The target is a PX domain-containing protein from Entamoeba histolytica.

Target sequence: MNGILGFDIKVTQFTQIEKVDYYQIELFINGIKRKQILRRYNDLSKFNEELTNKFGNLIPSFPPATVYFIKPTQEQRMVDFQIYFSGICLHPEVCLSQELASFFDSNN

Starting minibinder: MSEAARQVIKVIEIIIKNLEEVLKDNPDLREELKSILAKALKQALSTSDDERLRKMKDSLIDFWWDVNQEVLKEKKKKQ

This is the structural model for those sequences.
Amino acid sequence: MNGILGFDIKVTQFTQIEKVDYYQIELFINGIKRKQILRRYNDLSKFNEELTNKFGNLIPSFPPATVYFIKPTQEQRMVDFQIYFSGICLHPEVCLSQELASFFDSNN
Amino acid sequence: MSEAARQVIKVIEIIIKNLEEVLKDNPDLREELKSILAKALKQALSTSDDERLRKMKDSLIDFWWDVNQEVLKEKKKKQ
Repeated sequence: MNGILGFDIKVTQFTQIEKVDYYQIELFINGIKRKQILRRYNDLSKFNEELTNKFGNLIPSFPPATVYFIKPTQEQRMVDFQIYFSGICLHPEVCLSQELASFFDSNN
Repeated sequence: MSEAARQVIKVIEIIIKNLEEVLKDNPDLREELKSILAKALKQALSTSDDERLRKMKDSLIDFWWDVNQEVLKEKKKKQ
């Protein structure tokens, strides 16, 4: 049910590179995995700014860096990012955007 | 008009809205895509088979994804 257009974006694991948490994000279109990328919080925040600038209120709330002055755990961030991306997949305009395609470009 | 047909038309509408910006530097692909979309629209308006319409929607989505990926590759080569 994620996305009217068969887009499904899954946050599947996390890894730490040089003490920085990265999240594995997988794009499925019509049941077929098209892309797999690693992104850190700041990369996702930048992507959200780009999407929000273009699409405004269609874009779900982005998870904050801290909650009550405490950094969320990696597991909690996976859940939060999954909710965020599931919300993105509800909007055909966002799913079909070049911004989403660029976010999943392996050379970014 | 069926829900499946409305979804095909919605996809076509979104692609058309983005066509000029995404393919501004690829006129041959832009004209090819316009032809594909015109044929898809004609088929969507004349087809009552929901399963055929859903397959058409899926094919348009896959094709548009591939178009965006190709355009992004070309932009990187020019940088």

All structures and changes in binding reported here were predicted, not measured.

## Mutant 1: K10L and L72I

Scoring K10L with L72I suggested essentially unchanged binding. On the binder's first helix, Leu10 traded lysine's salt bridge with target Glu93 for contact with Pro92, while binder Val11 reached target Leu96. On the third helix, Ile72 kept leucine's contacts with target Ala101 and Ser102 and added Gln98. The starting design remained the baseline.

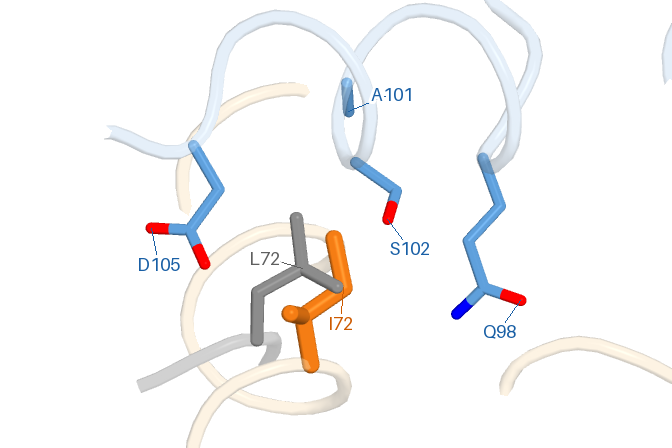
L72I near target Gln98, Ala101, Ser102 and Asp105, with the old side chain gray, the new one orange and target residues blue. Only one of the repeated predictions is pictured each time, with dashes for its possible hydrogen bonds; a bond that most other predictions lack is treated as absent in the text.

## Mutant 2: I61W

For I61W, the predicted verdict was a severely impaired binder. Ile61, on the third helix, had nestled against target Leu5, Phe7 and Leu96. Tryptophan kept those partners, adding Cys95 and a hydrogen bond to the Leu5 backbone. Its bulk may have shifted the binder, whose Glu21 now paired with target Lys54 but also approached the like-charged Glu99.

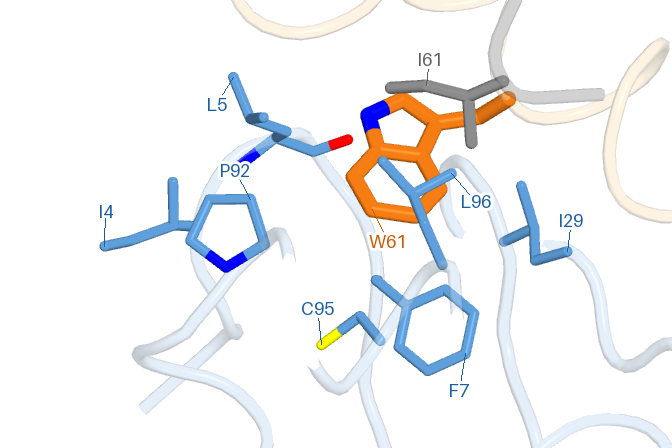
I61W among target Leu5, Phe7, Cys95 and Leu96.

## Mutant 3: A5K and L72N

Against the baseline, A5K with L72N was predicted to bind worse. Binder position 5 had no lasting target contact either way. Asn72 hydrogen-bonded to target Gln98 and kept Ser102 but lost Ala101. Weaker nonpolar packing was a plausible cause, though the swaps were not separated.

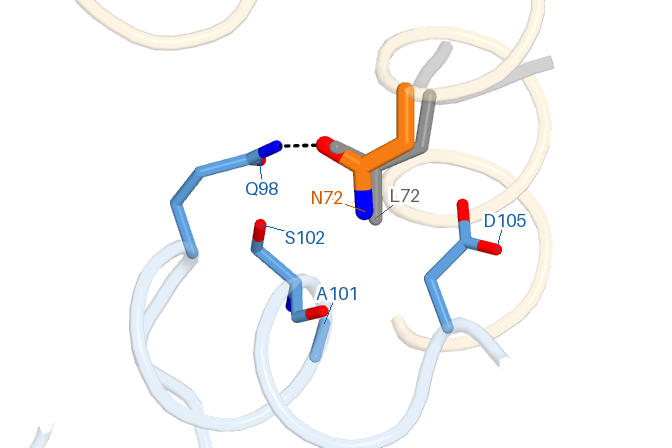
L72N beside target Gln98, Ala101 and Ser102.

## Mutant 4: L72K

With L72K, predicted affinity fell sharply. Lysine formed a salt bridge with target Asp105 but, like asparagine, lost Ala101. Binder Asp66 also lost its salt bridge with target Arg34. A new charge pair apparently could not replace leucine's hydrophobic contact.

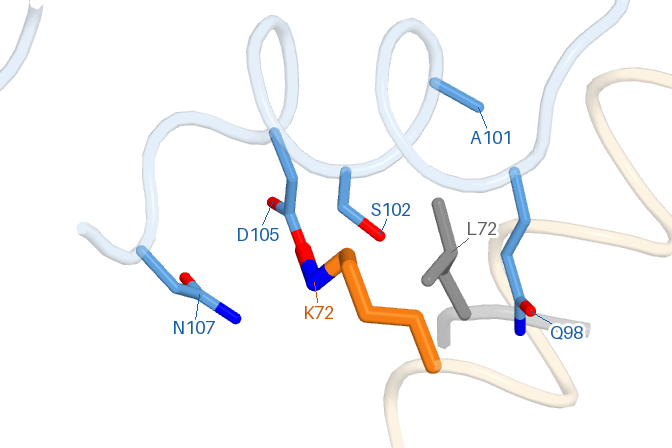
L72K beside target Ala101, Ser102 and Asp105.

## Mutant 5: W65F and Q69L

Scoring W65F with Q69L pointed to better binding, and this mutant became the baseline. Both swaps lay on the third helix. Phe65 retained tryptophan's contacts with target Leu27, Ile29 and Ala101, exchanging Phe7 and Phe104 for Arg34 and Lys35. Leu69 gave up glutamine's hydrogen bonds to target Lys35 and the Ala101 backbone, resting against Ala101 and Asp105 instead. Binder Asn68 gained a hydrogen bond to target Gln98. The pair may have fitted more snugly, but neither swap could be credited alone.

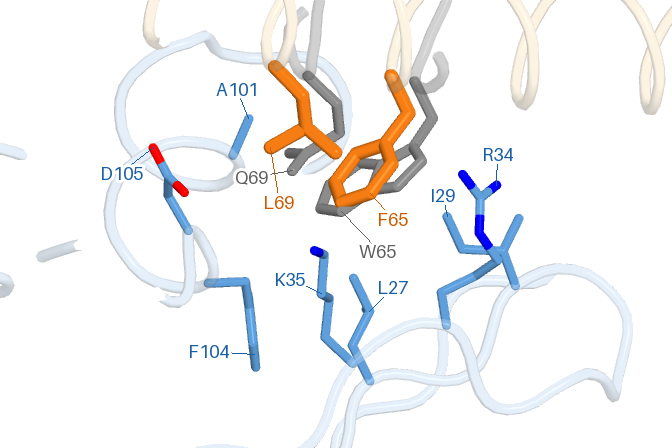
W65F and Q69L with target Leu27, Ile29, Arg34, Lys35, Ala101 and Asp105.

## Mutant 6: F65V

F65V was modelled as a much poorer binder. Where phenylalanine had spanned target strand residues and the helix bearing Ala101, valine only grazed Phe7, Ile29 and Arg34. The hydrogen bond from binder Asn68 to target Gln98 also disappeared. Valine was probably too short to fill this site.

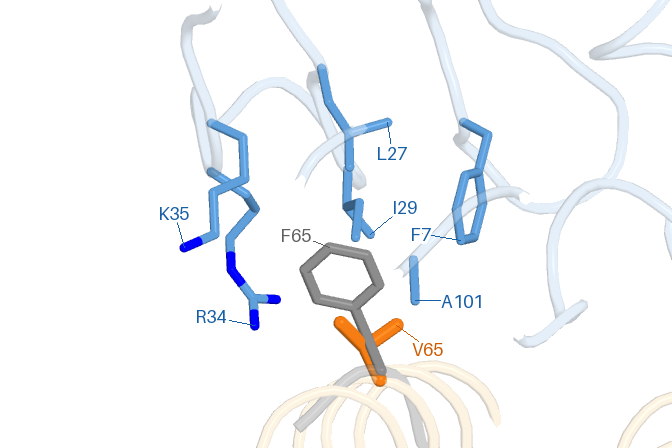
F65V facing target Phe7, Leu27, Ile29 and Arg34.

## Mutant 7: K57L and D66E

Compared with the baseline, K57L with D66E was computed to bind less well. On the third helix, Lys57 had brushed target Ile4, whereas leucine made no persistent contact. Glu66 preserved aspartate's salt bridge with target Arg34, but binder Phe65 lost touch with that arginine. The longer acid may have repositioned it, although either swap could have been responsible.

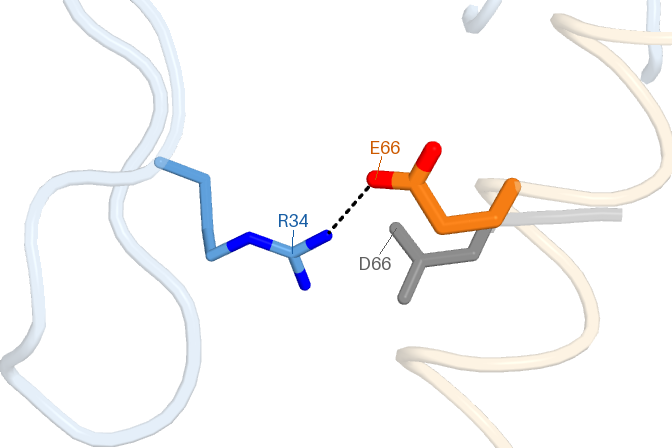
D66E opposite target Arg34.

## Mutant 8: W64L

W64L brought a large drop in predicted affinity. Trp64, on the third helix, had both leaned on target Leu96 and hydrogen-bonded to its backbone. Leucine kept the contact but had no side-chain donor, so losing that bond and the broad ring probably mattered. Elsewhere, binder Leu69 left target Ala101, and binder Glu21 again settled near target Lys54 and Glu99.

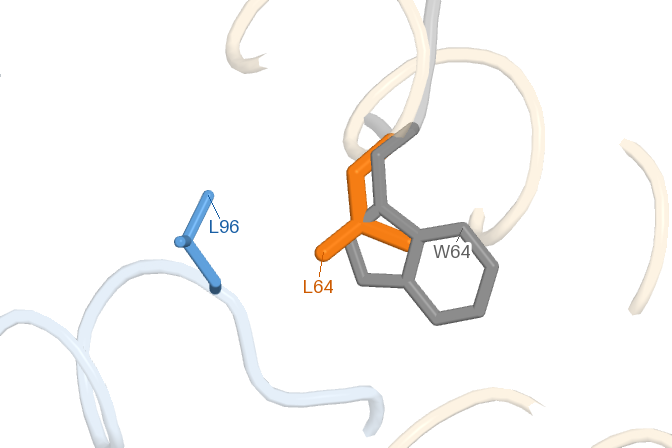
W64L against target Leu96.

## Mutant 9: D62N and F65W

Scoring D62N with F65W suggested poorer binding. Neutral Asn62 reduced a third-helix salt bridge with target Arg34 to a hydrogen bond. Trp65 reached target Phe7, Leu100 and Phe104 but lost Ile29 and Lys35. Binder Asp58 and Leu72 also parted from target Asn30 and Ala101, respectively. The lost charge, the larger ring or both could have been the cause.

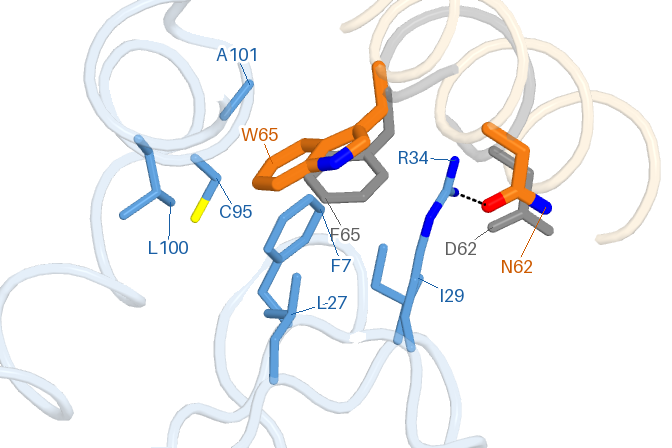
F65W and D62N near target Phe7, Leu27, Ile29, Arg34 and Leu100.

## Mutant 10: K76R

The predicted verdict on K76R was an improved binder, making it the new baseline. Near the end of the third helix, arginine kept lysine's salt bridge with target Asp105 and its contact with Asn107. A hydrogen bond to the Asn107 backbone was lost, as was binder Leu69's contact with target Ala101. Arginine's broad charged group may suit the aspartate better, but the contacts did not explain the gain.

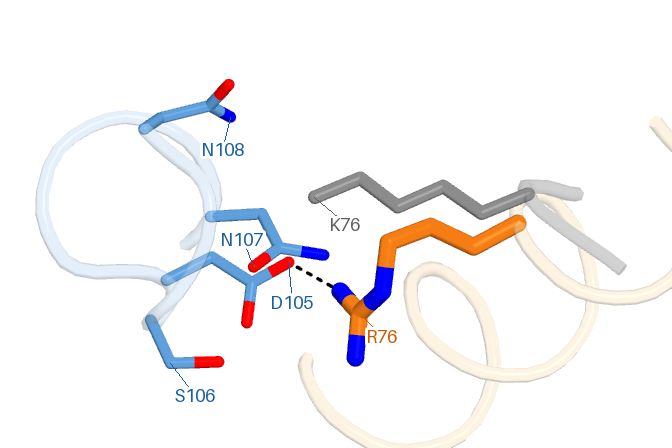
K76R beside target Asp105 and Asn107.

## Mutant 11: N68M

N68M was judged about equal to the baseline in predicted binding. Asn68, on the third helix, lay against target Gln98 and Ala101, and methionine extended that contact to Leu96 and Ser97. Covering more surface brought no evident benefit, and the swap was not kept.

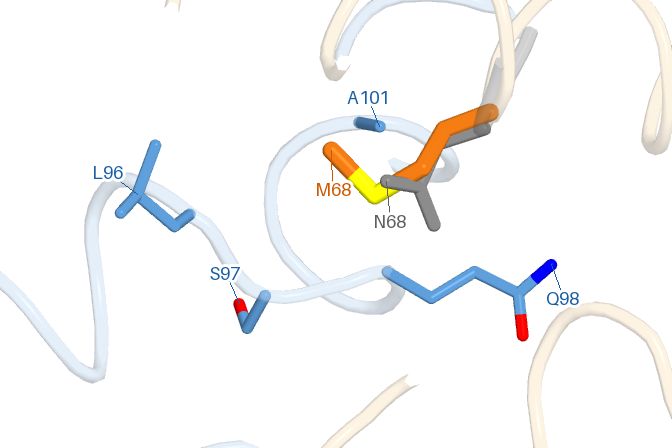
N68M along target Leu96, Ser97, Gln98 and Ala101.

## Mutant 12: K10R

With K10R, predicted affinity was maintained. Arginine formed the same salt bridge with target Glu93 as lysine, consistent with the two being interchangeable here.

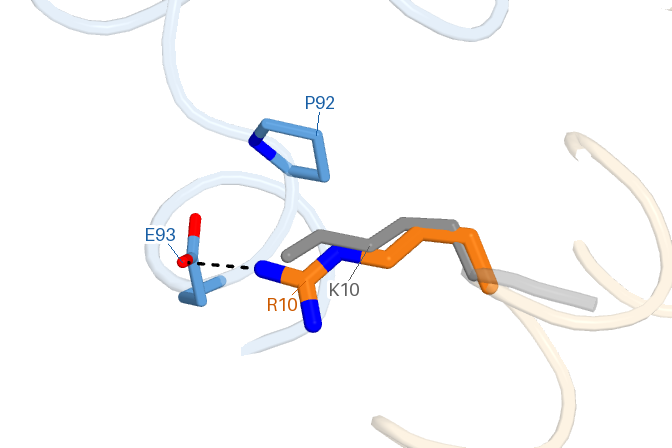
K10R near target Pro92 and Glu93.

## Mutant 13: Q7N and N68M

Scoring Q7N with N68M indicated little change in binding. First-helix position 7 only skimmed target Ile4 with either amide, and Met68 repeated its wider contacts. Binder Lys57 gained a hydrogen bond to the target's Ile4 backbone, while binder Phe65 lost target Lys35, with no apparent net effect.

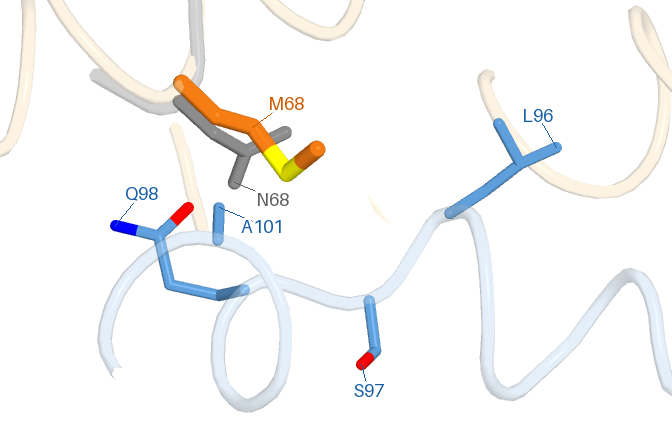
N68M next to target Leu96, Ser97, Gln98 and Ala101.

## Mutant 14: F65Y and N68H

F65Y with N68H was modelled as an equivalent binder. Tyr65 kept all of phenylalanine's target partners except Lys35. His68 added contact with target Ser97 and a hydrogen bond to the Leu96 backbone, while binder Arg76 lost target Asn107. These gains and losses were either minor or offsetting.

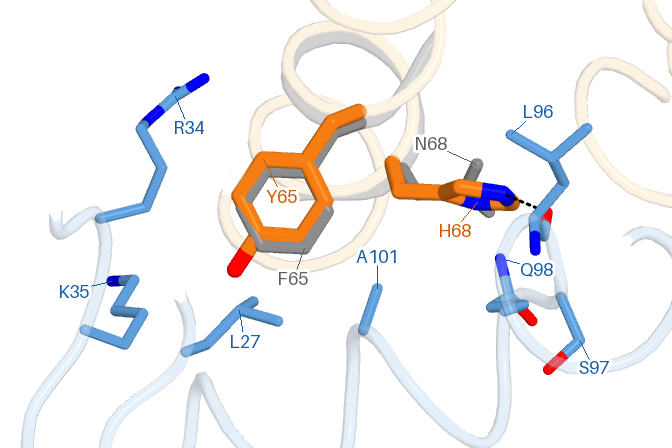
F65Y and N68H near target Leu27, Arg34, Lys35, Leu96 and Gln98.

## Mutant 15: K10H

Set against the baseline, K10H was predicted to bind comparably. Histidine touched target Pro92 and gave up the Glu93 salt bridge, as leucine had. That charge pair therefore seemed dispensable.

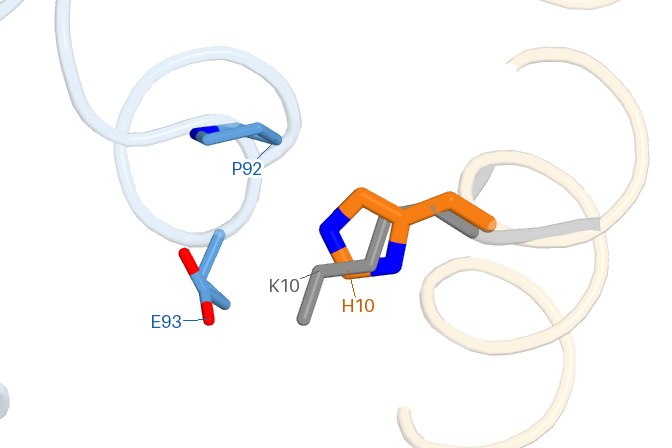
K10H beside target Pro92 and Glu93.

## Mutant 16: F65Y

F65Y alone left predicted affinity about the same. Tyrosine again kept target Leu27, Ile29, Arg34 and Ala101 but not Lys35. Binder Asp62 gained a hydrogen bond to target Asn30, binder Leu69 touched target Asp105, and binder Arg76 lost target Asn107. The site appeared to accept the hydroxyl without rewarding it.

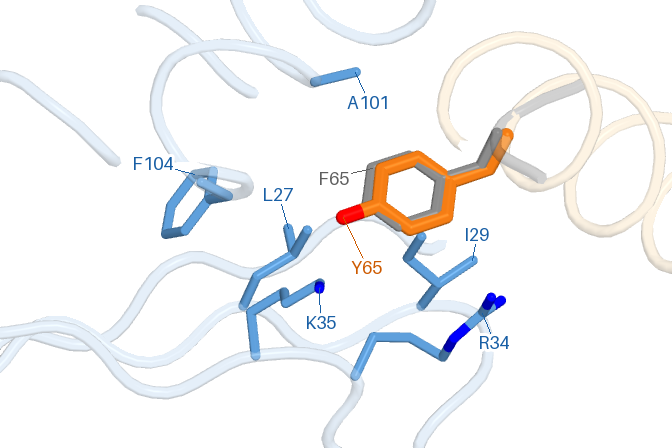
F65Y among target Leu27, Ile29, Arg34, Lys35 and Ala101.

## What the predictions favored

The best design was mutant 10, carrying W65F, Q69L and K76R. It had a confidently modelled interface and was predicted to bind better than the starting design.

Final sequence: MSEAARQVIKVIEIIIKNLEEVLKDNPDLREELKSILAKALKQALSTSDDERLRKMKDSLIDFWFDVNLEVLKEKRKKQ

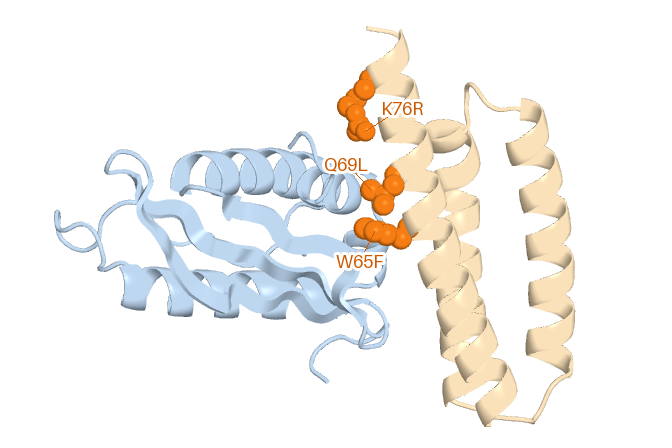
The final complex, with the target pale blue, the binder pale orange and side chains that differ from the start as orange spheres.

The predictions favored a well-fitted hydrophobic face on the binder's third helix. This meant isoleucine at 61 against target Leu5, Phe7 and Leu96, tryptophan at 64 bonding to the Leu96 backbone, and phenylalanine or tyrosine at 65 over Leu27 and Ile29. Leucine, or possibly isoleucine, suited position 72 against target Ala101. Leucine at 69 was supported only together with the binder's Phe65.

Around that core, arginine was preferred to lysine at 76, opposite target Asp105. The aspartates at 62 and 66, facing target Arg34, looked worth keeping, though each was changed only alongside another swap. Binder positions 10 and 68 tolerated varied side chains, and first-helix Ile14 was an untested part of the interface.

The changes to avoid, by these predictions, were tryptophan's bulk at 61, leucine at 64, valine at 65, and lysine or probably asparagine at 72. Extra hydrogen bonds or salt bridges did not make up for a core that appeared to fit poorly.